# Side-chain substitutions in a minibinder for a bacterial protein

The target was a bacterial dipeptidylpeptidase IV N-terminal domain-containing protein.

Target sequence: MYNINYRRSDNHIEFLQSEEGTNKILIDDISSKPEVSPNGKKVIYLSPYEWEALSSLYLFDLETGENKELVGPSEEQFVPKYAIWIDDDHIAYTFAYAYGTISDGGNVYIYQISENRIHKVTDWDSKTQAVRIEYDGKVIKYEGVQYIDKEMNQYKEIDGELEIQLYLS

Starting binder sequence: EVKVRRRYYFLFQAKPGEVEAILEMIAEYLKEVEKKAEEAEADLRTQLIVKKDGQIRHFIVIDVNEENEAKLNGL

The two are predicted to dock like this:
Amino acid sequence: MYNINYRRSDNHIEFLQSEEGTNKILIDDISSKPEVSPNGKKVIYLSPYEWEALSSLYLFDLETGENKELVGPSEEQFVPKYAIWIDDDHIAYTFAYAYGTISDGGNVYIYQISENRIHKVTDWDSKTQAVRIEYDGKVIKYEGVQYIDKEMNQYKEIDGELEIQLYLS
Amino acid sequence: EVKVRRRYYFLFQAKPGEVEAILEMIAEYLKEVEKKAEEAEADLRTQLIVKKDGQIRHFIVIDVNEENEAKLNGL
């Protein structure tokens, strides 16, 4: 069984085997704050987690020590930017262009761990972006931006709810 | 309510011995940025990345209500 240490001084994740303290796995890049699954057995994180990085979404198994890339950069250089647990088998994430400062977020997707399957939940153009998401046990609630000018300098804040139960069965 | 995003990006290439001086200059500028962002009631996000080869990248993004954007002038 591994425990999590998030080093706030440099934003690196360490996984420490609790009983002996001798087995340590260091994630070698700046990483997002790790998020533990509802059953406490798995962790998700984004790495590298820096501006204009080609980030991936990773799954770490606290029981086995296995570390798996779930979602990596697309050919178009879209990357996961925000991720949450829905349940022990489903992760929701935002997927957006990696470079620049315009794309804080994007469309919402669901990754199903057991089937290694991705569902696209939203299909917005680049001006409409989910930036932060949360799950209340029924719907995904998002906050984001909708750009209103051609140069994408001006925007309105948006929010909404996404029905996702179809994707969980 | 319309928000405006202002973006500032700085790239430095440090010679040996220059890194600390450059970081001090960045820290002084960031103090001014933080002060103006607070006065403008803006959301401030930054990241500072220092590479082994001496490259230093400093990103600043400020999100502000359109009515307060002028309070950021001078950055």

All structures and outcomes here were predicted rather than measured, and real binding may differ.

## The first strand and the face of the sheet

The model placed p.Val2Gln/p.Lys3Tyr below the starting binder, which remained the working design. Binder Val2, in the N-terminal loop, had rested against target Ile148 and Gln154, while Lys3 in the first strand paired backbones with target Tyr155. The variant could not be positioned reliably, and neither substitution could be blamed alone.

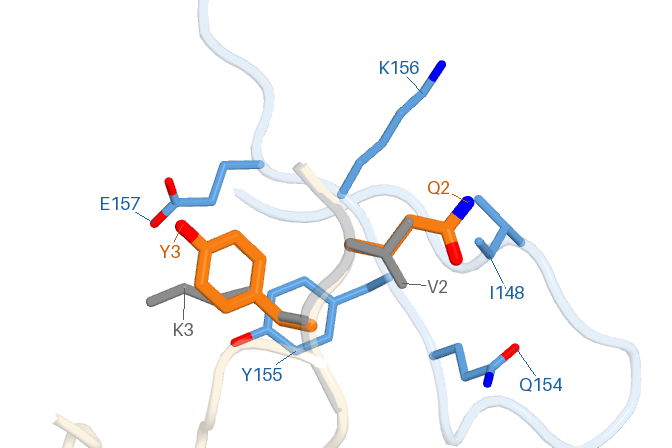
Substitutions p.Val2Gln/p.Lys3Tyr, with old side chains gray, new ones orange and target residues, including Ile148, Gln154 and Tyr155, blue. Dashes in these pictures mark polar contacts in a single prediction; the description keeps to bonds found in a majority of the models.

For predicted binding, p.Val61Gly was neutral and was not kept. Glycine gave up the third-strand valine's packing against target Trp51 and Thr101. Rearrangements may have compensated: binder Tyr9 reached Trp51, and binder Arg7 traded its hydrogen bonds for a salt bridge with target Asp104.

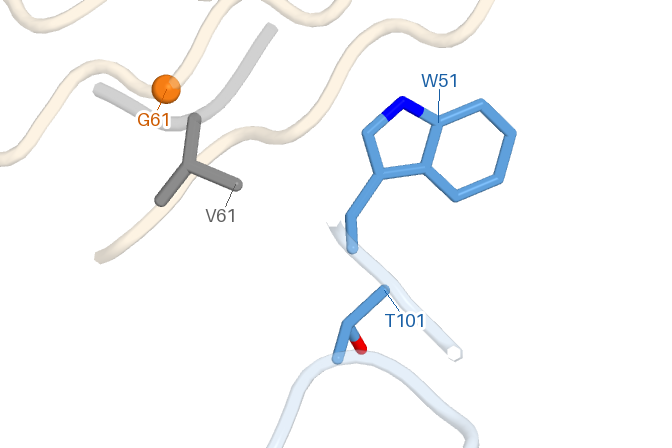
Substitution p.Val61Gly beside target Trp51 and Thr101.

Variant p.Arg5Phe brought a loss of predicted affinity. From the first strand, Arg5 had formed a salt bridge with target Asp104 and hydrogen bonds to Tyr147 and the Thr101 backbone, while pairing backbones with Asn153. Phenylalanine offered neither charge nor side-chain hydrogen bonds, and no dependable binding arrangement emerged.

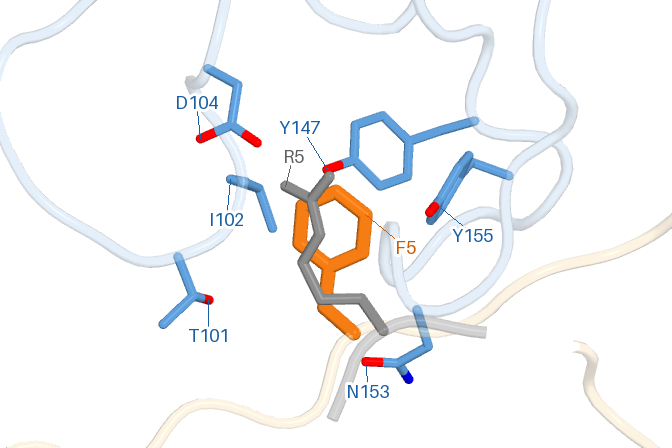
Substitution p.Arg5Phe among target Thr101, Asp104, Tyr147 and Asn153.

Modelled binding also moved downward with p.Arg5Ser, again leaving the binder's placement uncertain. Since neither a large aromatic nor a small polar residue served, the site probably needed arginine's reach and charge. Arg5 stayed.

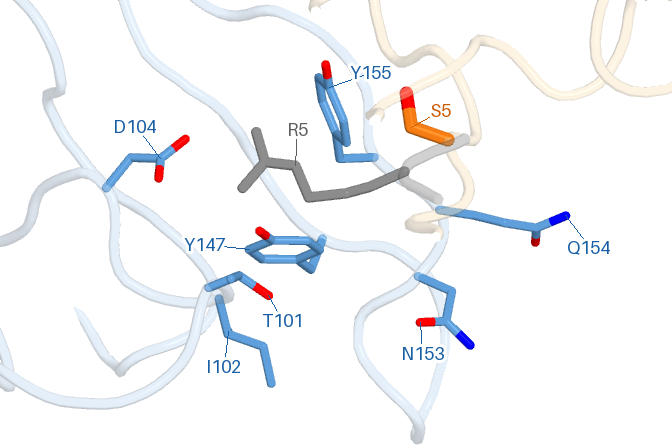
Variant p.Arg5Ser, superimposed on the earlier design's pose, near target Thr101, Asp104 and Tyr147.

## The flanking helix and the first strand

Variant p.Glu1Gly/p.Glu66Lys was predicted to be a better binder and became the working design. Binder position 1 only grazed target Tyr155 and Lys156 before and after. In the second helix, Lys66 preserved the hydrogen bond to target Gln154 and added packing against it. That packing or the more positive overall charge may have helped, but the substitutions were not tested separately.

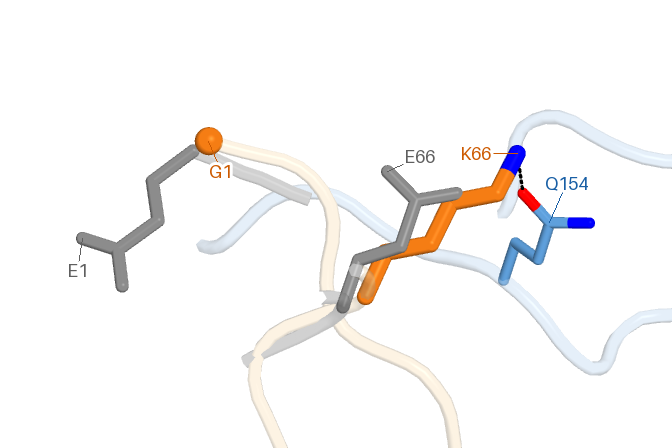
Variant p.Glu1Gly/p.Glu66Lys with target Gln154.

The computed ranking put p.Arg7Ser above the working design, and it was carried forward. First-strand Arg7 had hydrogen-bonded to target Thr101, Asn153 and the Met152 backbone. Serine kept only the hydrogen bond and packing with Thr101. The contacts alone did not explain the gain, though a short side chain may cost less to immobilize.

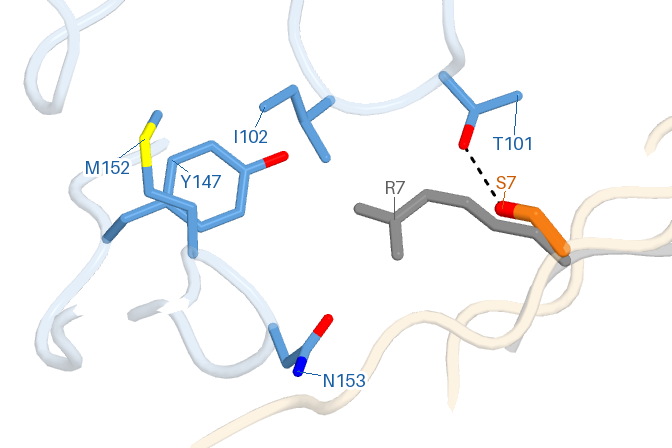
Substitution p.Arg7Ser near target Thr101, Met152 and Asn153.

For modelled binding, p.Tyr9Lys was beneficial and joined the working design. Farther along the same strand, tyrosine had made no consistent contact with the target. Lysine lay against target Glu52 and formed a salt bridge with it, probably turning an idle position into a useful partner for this acidic loop.

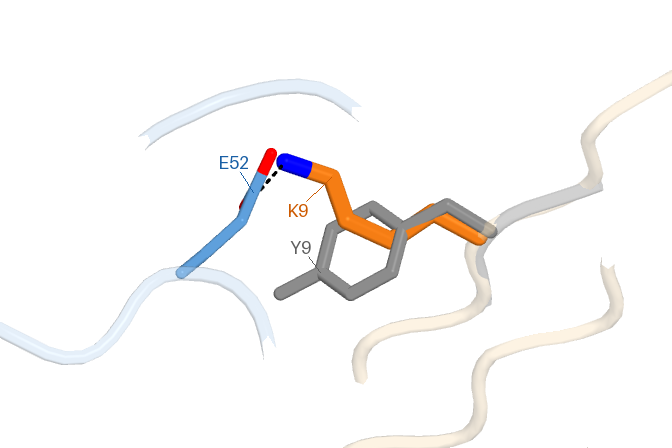
Substitution p.Tyr9Lys beside target Glu52.

## The third strand and the N-terminal segment

Variant p.Phe59Ile left predicted affinity about level and was not adopted. Third-strand Phe59 had packed against target Trp51 and Glu52, whereas isoleucine touched only Trp51. A sizeable hydrophobic group beside the tryptophan apparently sufficed, even without an aromatic ring.

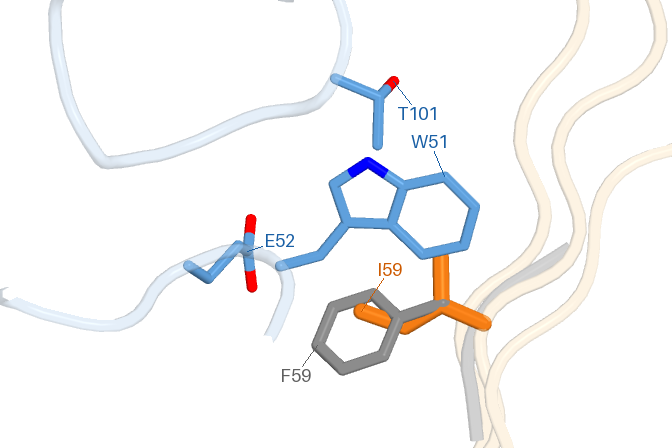
Substitution p.Phe59Ile with target Trp51, Glu52 and Thr101.

According to the model, binding fell after p.Val2Glu/p.Arg57Lys, so both were dropped. Binder Glu2 still met target Ile148, but placed a charge against a hydrophobic side chain, and binder Lys3 lost its salt bridge with target Glu157. In the third strand, Lys57 kept neither arginine's salt bridge with target Glu50 nor its hydrogen bond to the Trp51 backbone. Either substitution could have contributed.

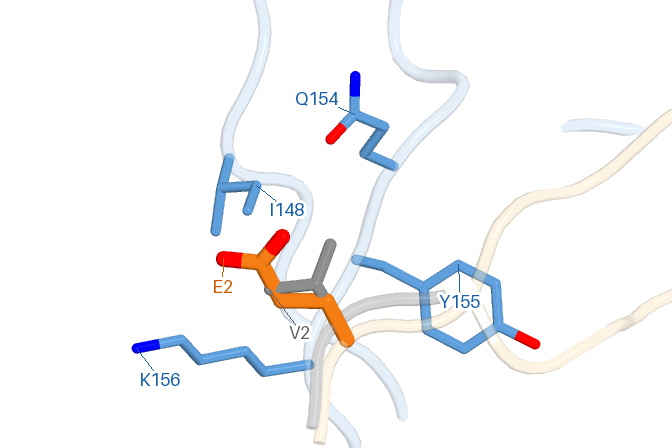
Substitution p.Val2Glu near target Ile148, Gln154, Tyr155 and Lys156.

Variant p.Val4Thr/p.Phe59Val was expected to be a worse binder and was set aside. First-strand Val4 had only brushed the target. Threonine gained a hydrogen bond to the backbone of target Asn153, while binder Arg5 lost its backbone pairing there and gained packing against target Thr101. Binder Val59 retained target Trp51 but lost Glu52. Disturbed strand pairing and reduced hydrophobic bulk were both plausible causes.

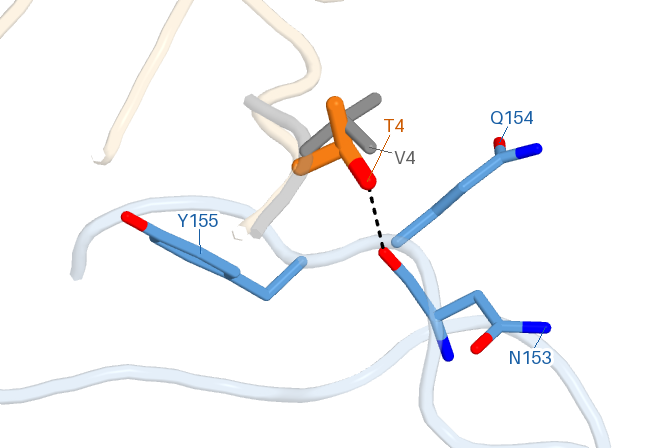
Substitution p.Val4Thr alongside target Asn153, Gln154 and Tyr155.

## Around target Trp51 and Tyr155

The prediction placed p.Arg45Val below the working design. From the second strand, Arg45 had both lain against target Trp51 and formed a salt bridge with Asp104. Valine, short and uncharged, made no lasting contact, which probably explained the decline. Arg45 was retained.

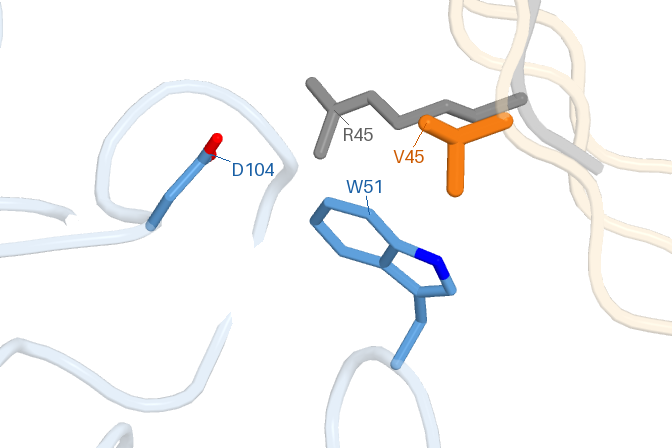
Substitution p.Arg45Val with target Trp51 and Asp104.

For predicted binding, p.Phe59Asp was strongly detrimental and was rejected. Aspartate still touched target Trp51, but replaced phenylalanine's packing against Glu52 with a nearby like charge. Binder Gln47 also lost its hydrogen bond to the backbone of target Tyr49, and binder Lys51 its salt bridge with target Glu50. Repulsion seemed to unsettle contacts along the loop.

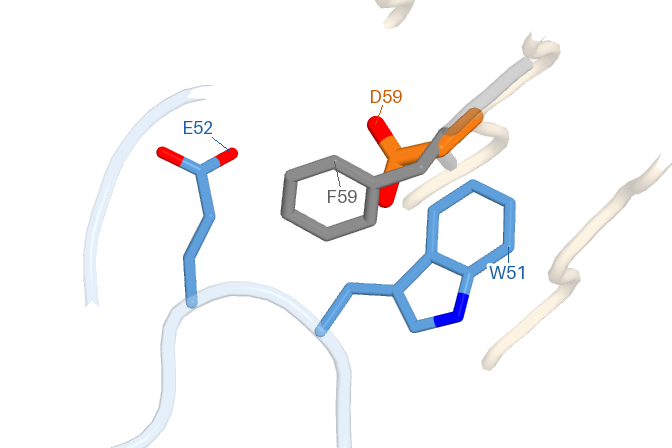
Substitution p.Phe59Asp beside target Trp51 and Glu52.

Variant p.Asp63Asn lost predicted affinity and was not kept. At this third-strand position, both residues hydrogen-bonded to target Tyr155 and packed against it. Elsewhere, binder Gln47 stopped packing against target Glu50. The local contacts offered no explanation, although a carboxylate may accept a stronger hydrogen bond than an amide.

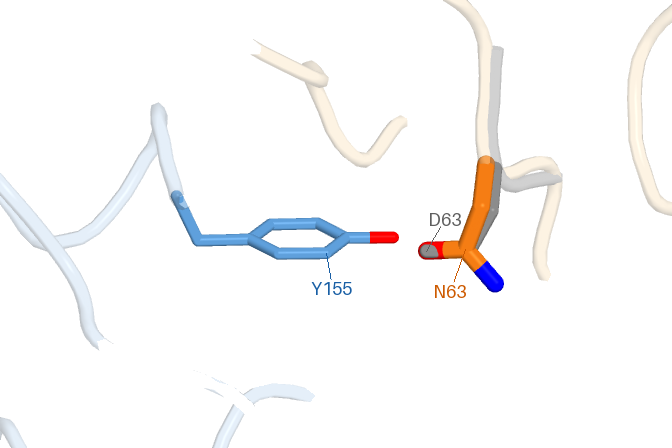
Substitution p.Asp63Asn next to target Tyr155.

Modelled binding moved neither up nor down appreciably with p.Arg57Lys alone, so Arg57 stayed. This time lysine preserved the salt bridge with target Glu50, losing only the hydrogen bond to the Trp51 backbone. That bond appeared dispensable, and the earlier paired loss probably arose from p.Val2Glu or from the combination.

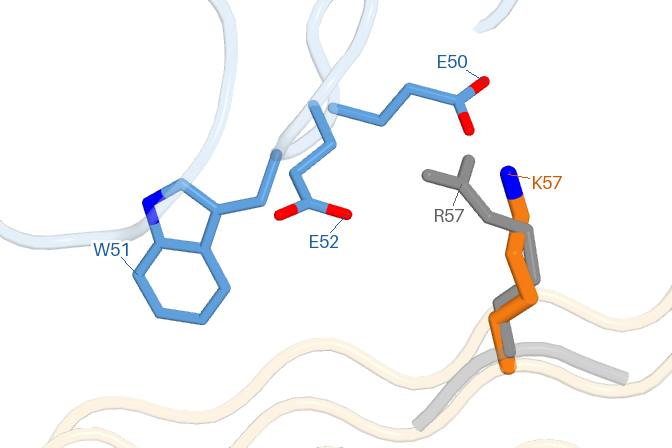
Substitution p.Arg57Lys near target Glu50, Trp51 and Glu52.

Variant p.Lys3Phe was predicted to be a neutral change and was not adopted. Phenylalanine maintained the backbone pairing with target Tyr155 and the packing against Tyr155 and Glu157. The salt bridge with Glu157 disappeared, while binder Arg5 regained a hydrogen bond to target Tyr147. In this setting, charge at binder position 3 seemed optional.

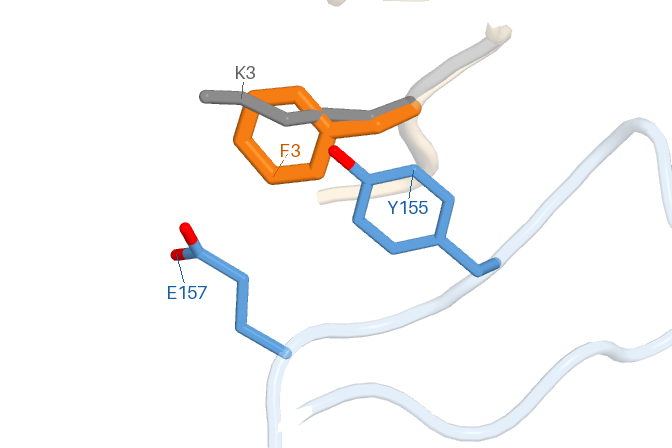
Substitution p.Lys3Phe with target Tyr155 and Glu157.

The model ranked p.Phe59Asn below the working design, which kept Phe59. Like isoleucine, asparagine touched target Trp51 and lost Glu52, so its poorer result probably reflected polarity or smaller size. Aspartate's larger penalty suggested an additional cost for negative charge.

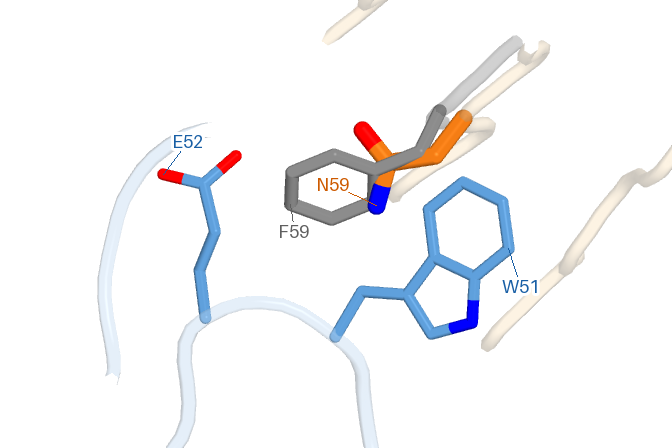
Substitution p.Phe59Asn beside target Trp51 and Glu52.

## The interface as a whole

The best design carried p.Glu1Gly/p.Arg7Ser/p.Tyr9Lys/p.Glu66Lys. It was predicted to bind far better than the starting binder, with a confidently modelled interface.

Final binder sequence: GVKVRRSYKFLFQAKPGEVEAILEMIAEYLKEVEKKAEEAEADLRTQLIVKKDGQIRHFIVIDVNKENEAKLNGL

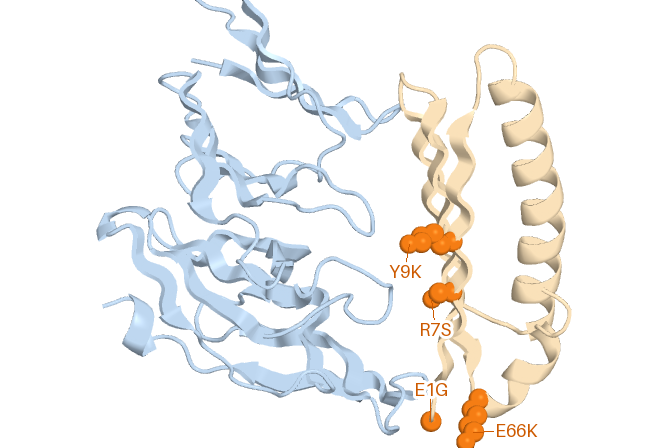
The final complex, with the target pale blue, the binder pale orange and side chains that differ from the start as orange spheres.

The predictions favored a binder that paired its first strand with target Asn153 and Tyr155 and presented positive charges to the acidic loops. Binder Arg5 and Arg45 met target Asp104, Lys9 met Glu52, and Lys51 and Arg57 met Glu50, with lysine also tolerated at position 57.

They also favored a large hydrophobic residue, phenylalanine or isoleucine, at binder position 59 against target Trp51. Serine was preferred at position 7 beside target Thr101, and aspartate at position 63 beside target Tyr155. Binder Lys66, against target Gln154, was supported only together with Gly1. Position 3 tolerated phenylalanine, and position 61 glycine.

The predictions disfavored replacing binder Arg5 or Arg45 with uncharged residues, neutralizing Asp63, and placing a polar or, above all, an acidic side chain at position 59. Polar replacements for Val2 and Val4 also warranted caution, although that evidence came only from paired substitutions.